User: Which surface of the flagellar assembly factor FliW, from Paenibacillaceae, does this 64-residue minibinder cover?

Target: MKVDTIAWGSFEITEDQITVFEQGLPGFETLRKFTIIPINDELPFLIMQSLEQREISFLVAEPFLFYPDYEWDLPEAVQQELQIKGESDVAVFAIITTSHEAAASTINLLAPIVLNRSGRLGKQHILHDSQYTSRHPLLRLSAEPGLAE

Starting binder: PDEILQRIEQAFRDLGFDPDNVSPDERDELAEHLGISNPDQFMYLLETFLIIYEWAKRNGLYPQ

Predicted starting complex, target first:
């Protein structure tokens, strides 16, 4: 199927690339159908594009590639809501807030996007009791394992 | 999606601008060169390009 977007032009997806967010996203509760596609297979960045409003697009990434120690427990209730049956079903993305200065861009580790790949269901899950914030630096000074910045 | 970012990269080369140091006036020239009149669309695409450019540089990689 063809997807027309304001920012990214037109591209093709298959129906199995449509993810349903039954509660939408915070701030976009009426937008329930999204596609999440890589910008380029060599890059860790993806586009989360609304299929219901052409102008609504988010830049996302797999947060583990930027913060290797990023971890949290997915509550049983959320697993049931998303019909998750095993760890291999789970995909995690985080929304990037862009900036005029790339070094000032941030990644929202407080509210990851959690998907069931096989069930094509998704949710923006808020980590209420974590020390993560909505504005972690995306681009750190060092990508070396074990170095803190 | 990758094609639009490649157009932005080419625009930087065509105009001789440095992605590491882009002034507001240079942003306006990039938008004109690319033919993108919607300022929200342009800024979103430019900021995305700059993030990818900086990430690739820090990781010894360049986007195609």
């Amino acid at each position: 199927m063809k997807v027309d977007t304001i920012a990214w032009g037109s591209f093709e997806i298959t129906e199995d690339q449509i993810t349903v967010f039954e509660q939408g996203l915070p701030g976009f509760e009426t937008l329930r159908k999204f596609t999440i596609i890589p910008i380029n297979d060599e890059l860790p960045f993806l586009i989360m594009q609304s299929l219901e409003q052409r102008e609504i697009s988010f830049l996302v990434a797999e947060p583990f590639l930027f913060y290797p120690d990023y971890e949290w427990d997915l509550p049983e209730a959320v697993q049931q809501e998303l019909q998750i049956k095993g760890e291999s079903d789970v995909a995690v993305f985080a929304i990037i807030t862009t900036s005029h200065e790339a070094a000032a861009s941030t990644i929202n580790l407080l509210a990851p996007i959690v998907l069931n790949r096989s069930g094509r269901l998704g949710k923006q899950h808020i980590l209420h009791d974590s020390q993560y914030t909505s504005r972690h630096p995306l681009l750190r000074l060092s990508a070396e394992p074990g170095l803190a910045e | 999606p990758d094609e639009i970012l490649q157009r932005i990269e080419q625009a930087f080369r065509d105009l001789g601008f440095d992605p590491d140091n882009v002034s507001p006036d240079e942003r306006d020239e990039l938008a004109e060169h690319l033919g993108i009149s919607n300022p929200d669309q342009f800024m979103y695409l430019l900021e995305t390009f700059l993030i990818i450019y900086e990430w690739a540089k820090r990781n010894g990689l360049y986007p195609q």

Reply: A largely hydrophobic stretch of strands and loops around target W8, I39, F45 and L59, with a polar edge at T98 to H100. The binder meets it mainly through its N-terminus and third helix. All structures and binding outcomes here are computed, not measured.

User: Binder D2, in the N-terminal loop, hydrogen-bonds to target N40. Characterise the effect of D2F.

Reply: Predicted binding improves greatly, making this variant the baseline. The ring lies against target W8, I37, P38, I39 and I47. Burying it among nonpolar groups probably outweighs the lost hydrogen bond.

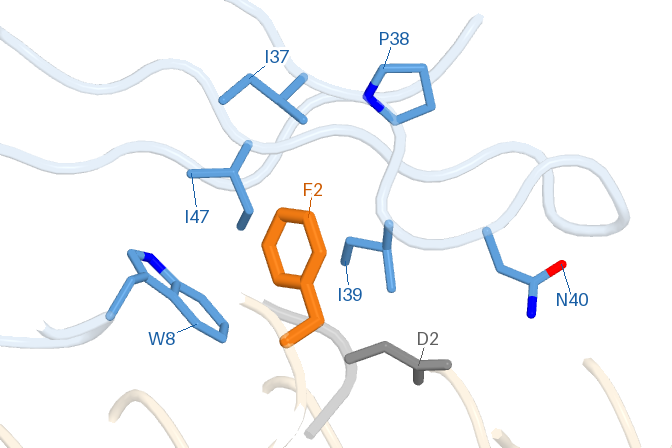
D2F near target W8, I37, I39 and N40, with the old side chain gray, the new one orange and target residues blue. Only one of the repeated predictions is pictured each time, with dashes for its possible hydrogen bonds; the discussion ignores those that don't recur across predictions.

User: Does F2L, replacing that ring, lose or gain affinity?

Reply: It loses much predicted affinity. Leucine reaches only target I39, so hydrophobicity alone seems insufficient.

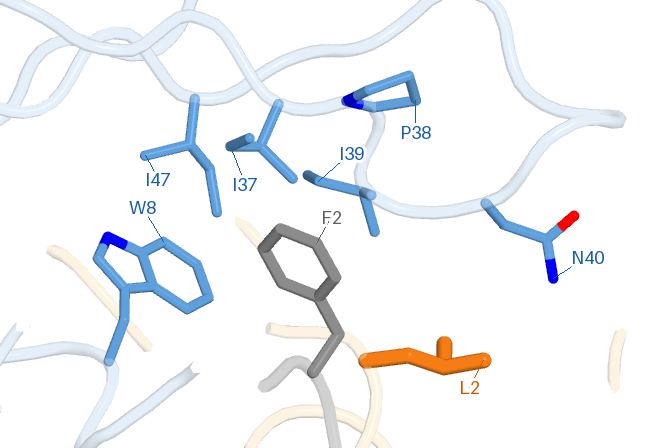
F2L near target W8, I37 and I39.

User: Binder F2 occupies that patch, I4 touches target W8, and E47 hydrogen-bonds to target T98 and H100. What is the expected affinity change for F2R/I4W/E47T?

Reply: A large predicted decrease. Tryptophan adds a hydrogen bond to target W8's backbone, but arginine leaves the patch and threonine loses both of glutamate's bonds. Either loss could contribute.

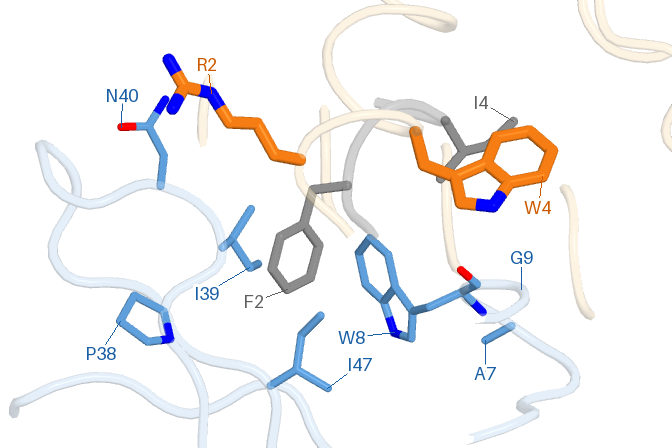
F2R and I4W near target W8, I39 and N40.

User: Binder P1 touches target F11, and Q41 hydrogen-bonds to target I6's backbone. Does P1Y/Q41A help or hurt?

Reply: It hurts predicted binding. Tyrosine only grazes target P38 to N40, while alanine touches target A7 but cannot supply the side-chain hydrogen bond. Their effects cannot be separated.

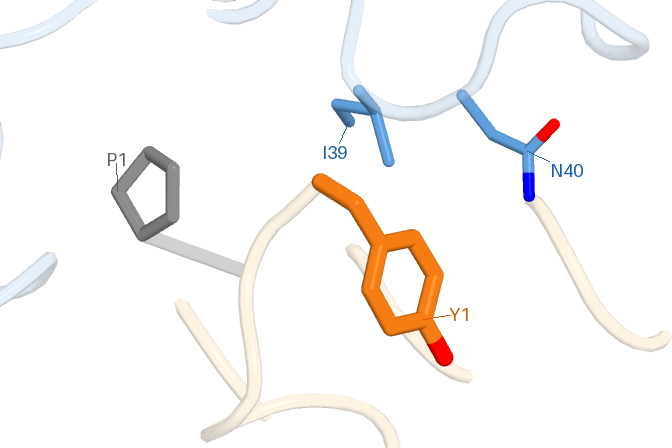
P1Y near target I39 and N40, with the old binder laid onto the new pose.

User: Binder T48, in the third helix, rests against target L59. How does T48Q affect binding?

Reply: Predicted binding suffers badly. Glutamine reaches target W8 and hydrogen-bonds to T98, but leaves L59, and binder Y44 loses target S57. A longer polar side chain may disturb this snug spot.

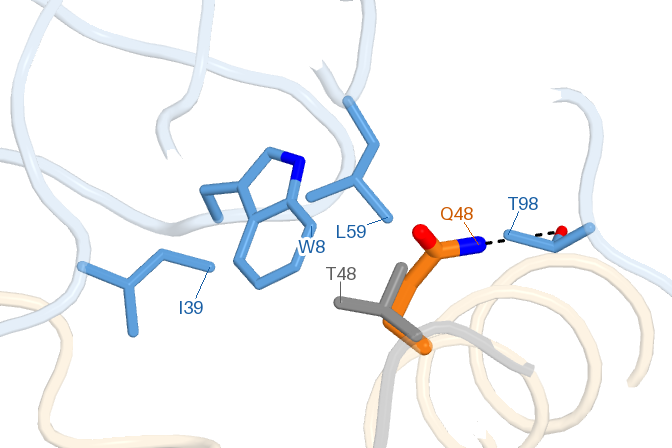
T48Q near target W8, L59 and T98.

User: Binder P1 contacts target F11, and E54 contacts target A102 and L139. Does P1V/E54L lose or gain affinity?

Reply: It loses affinity in the prediction. Leucine adds target A103, but valine gives up F11 and merely brushes I39, possibly outweighing that extra packing.

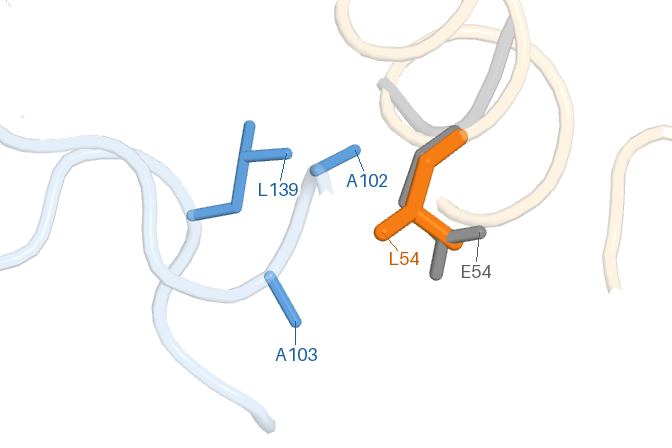
E54L near target A102, A103 and L139.

User: Besides binder P1 and F2 at the N-terminal patch, L45 lies against target A7 and W8. What change is expected for P1L/F2A/L45G?

Reply: A steep drop in predicted affinity. Leucine reaches target W8, F11 and I37, but alanine and glycine make almost no contact. Lost hydrophobic bulk is a likely cause, and glycine may also weaken the helix.

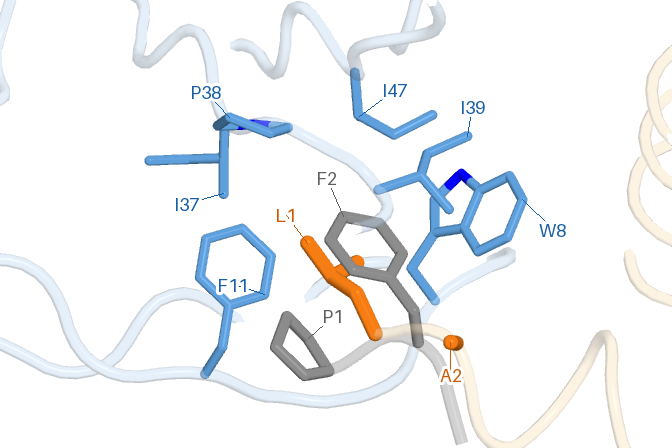
P1L and F2A near target W8, F11 and I37.

User: Binder Y44 touches target A7 and W8 and hydrogen-bonds to S57 and the L59 backbone. Binder P1 meets target F11, and Q64 skims target N40. Does P1V/Y44M/Q64R help or hurt?

Reply: It hurts predicted binding considerably. Valine forms a backbone hydrogen bond with target I39, and arginine finds no steady partner. Methionine retains target W8 and S57 without hydrogen bonds, and may fit less well than a ring.

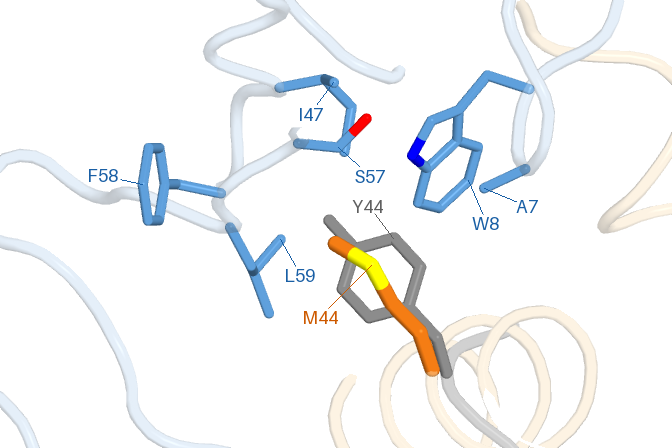
Y44M near target W8, S57 and L59.

User: Binder F2 sits among target W8, I37, P38, I39 and I47. Characterise the effect of F2Y.

Reply: Predicted binding suffers greatly. Tyrosine contacts only target I39 and N40. Its hydroxyl probably fits poorly in the nonpolar patch, displacing the ring.

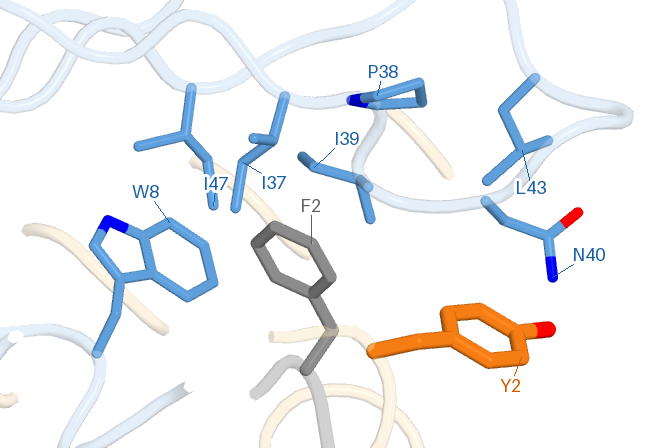
F2Y near target W8, I39 and N40.

User: Binder I4, in the first helix, leans on target W8. Is I4L a loss or a gain?

Reply: A large loss of predicted affinity. Leucine still touches W8, but binder F2 loses target W8, I37 and P38. Isoleucine's shape may help position that ring.

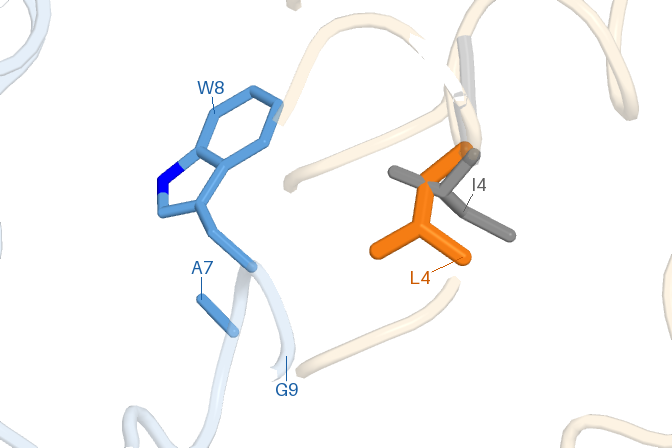
I4L near target A7, W8 and G9.

User: Binder E47 hydrogen-bonds to target T98 and H100, and R58 to target L139's backbone. What is the expected change for E47Q/R58M?

Reply: None to speak of in predicted affinity, so the baseline stays. Glutamine keeps the T98 bond but loses H100, while methionine trades its predecessor's bond for packing against target L139 and L141. Neither charge seems essential, though opposing effects could cancel.

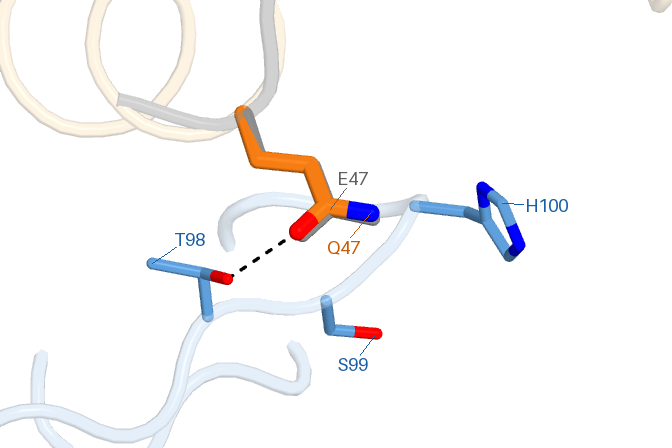
E47Q near target T98, S99 and H100.

User: With binder F2 in its patch and E47 bonded to the polar edge, does F2L/E47Y help or hurt?

Reply: It hurts predicted binding badly. Leucine touches just target W8 and I39, and tyrosine covers target T98 to H100 without hydrogen bonds. F2L is already costly alone, leaving tyrosine's effect unclear.

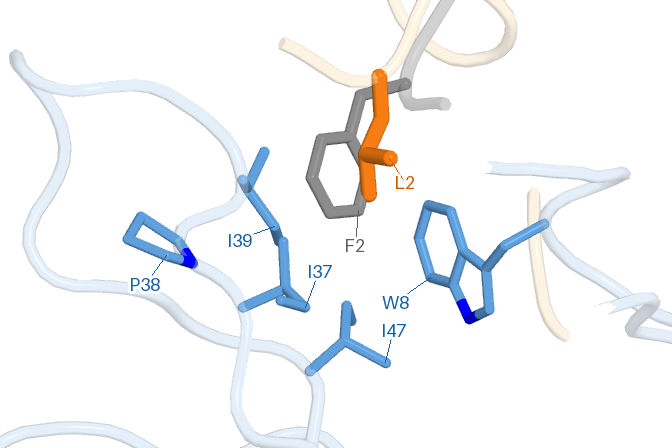
F2L near target W8, I37 and I39.

User: Binder Y44 bonds to target S57 and L59, and E47 to target T98 and H100. What does Y44H/E47D do to binding?

Reply: Predicted binding weakens sharply. Histidine makes only glancing contacts, and aspartate bonds to H100 but misses T98. Both replacements may be too short.

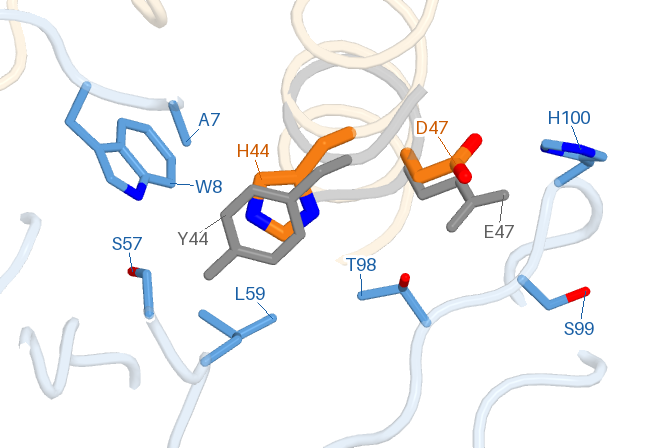
Y44H and E47D near target W8, S57, T98 and H100.

User: Binder N38, in a loop, grazes target I6, while E47 holds the polar edge. Does N38F/E47L lose or gain affinity?

Reply: It loses predicted affinity. Phenylalanine finds no lasting contact. Leucine lies against target T98 to H100, but its inability to hydrogen-bond there may contribute.

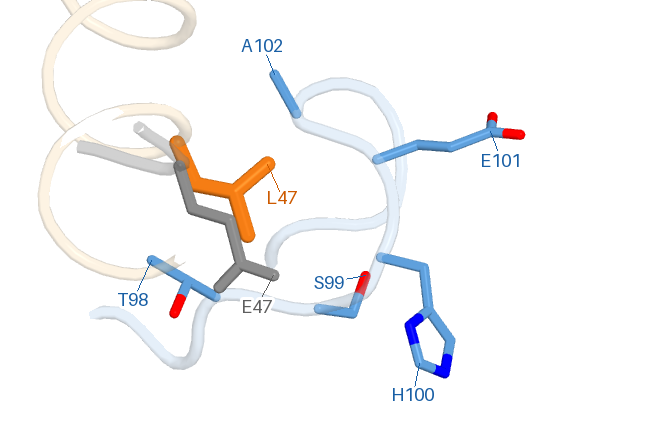
E47L near target T98, S99 and H100.

User: Binder Q41 bonds to target I6's backbone, and Y44 to target S57 and L59. What change is expected for Q41R/Y44F?

Reply: An increase in predicted affinity, and both mutations join the baseline. Arginine hydrogen-bonds to the backbones of target I6 and A7, and phenylalanine keeps the packing against target A7, W8 and S57. Tyrosine's hydroxyl appears dispensable here, though neither mutation earns the credit alone.

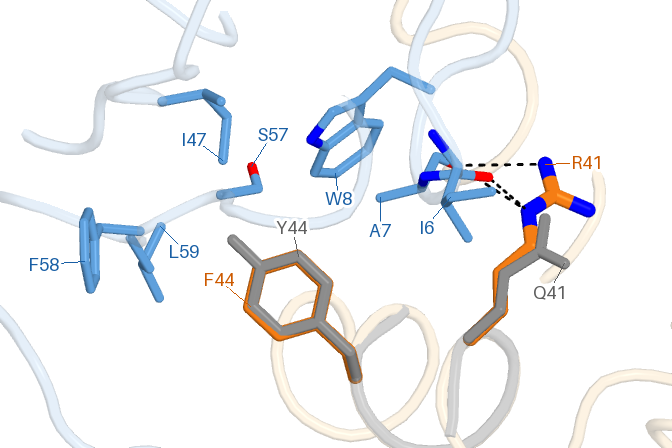
Q41R and Y44F near target I6, A7, W8 and S57.

User: Binder H33, in the second helix, and A56 and N59, in the third, have no steady target contacts. Does H33K/A56L/N59R help or hurt?

Reply: It helps predicted binding, and all three enter the baseline. Leucine reaches target L43, arginine forms a salt bridge with target E149, and lysine stays off the interface. The two new contacts plausibly extend the interface, but their shares are unknown.

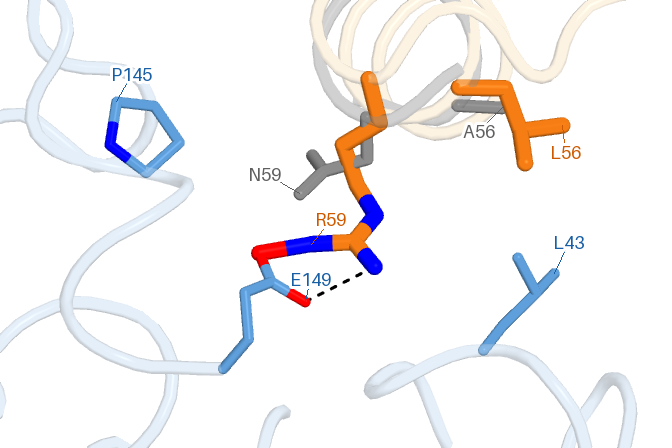
A56L and N59R near target L43, P145 and E149.

User: Binder F2 now touches target W8, I37, I39 and I47. Characterise the effect of F2E.

Reply: Predicted binding suffers severely. Glutamate hydrogen-bonds to target N40, as the starting aspartate does, and vacates the patch, where burying a charge is probably costly.

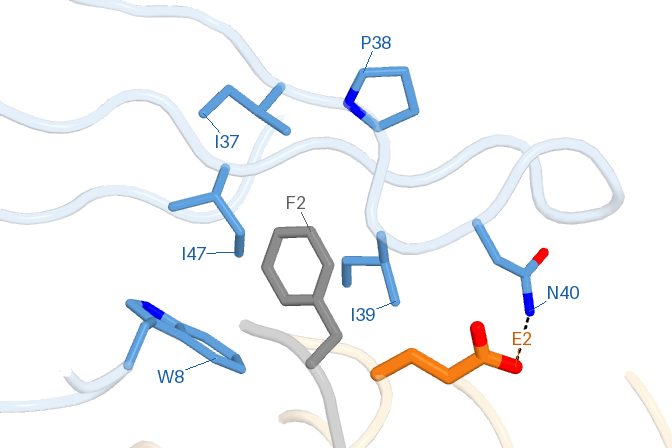
F2E near target W8, I39 and N40.

User: Which design is best overall?

Reply: D2F/H33K/Q41R/Y44F/A56L/N59R, with a confidently modelled interface and far better predicted binding than the start.

Its sequence: PFEILQRIEQAFRDLGFDPDNVSPDERDELAEKLGISNPDRFMFLLETFLIIYEWLKRRGLYPQ

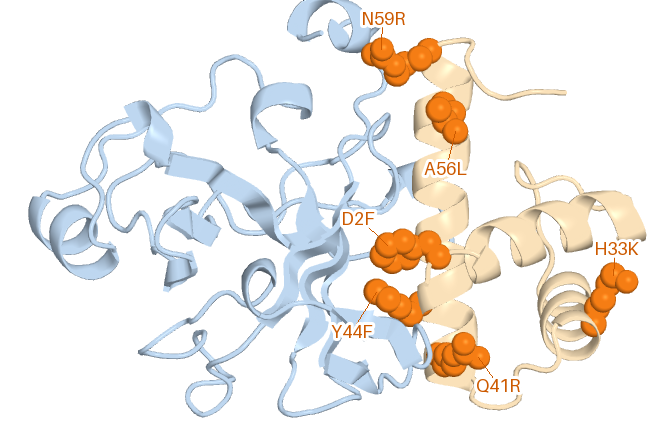
The final complex, target pale blue and binder pale orange, with side chains that differ from the start as orange spheres.

User: What does this target want from a binder?

Reply: Most clearly, the predictions favor phenylalanine at binder position 2, against target W8, I37, I39 and I47, supported by isoleucine at 4. They favor compact threonine at 48 and, less certainly, proline at 1.

From combined mutations, they favor arginine at 41 for the target backbone, a six-membered aromatic ring at 44, glutamate or glutamine at 47 for target T98, leucine at 56 for target L43, and arginine at 59 for target E149. Binder I51, I52 and W55 cover the hydrophobic area around target F45, but no variant tests them.

The predictions argue against charged, aliphatic or hydroxyl-bearing side chains at 2, leucine at 4 and glutamine at 48: a new hydrogen bond does not appear to repay disrupted hydrophobic packing.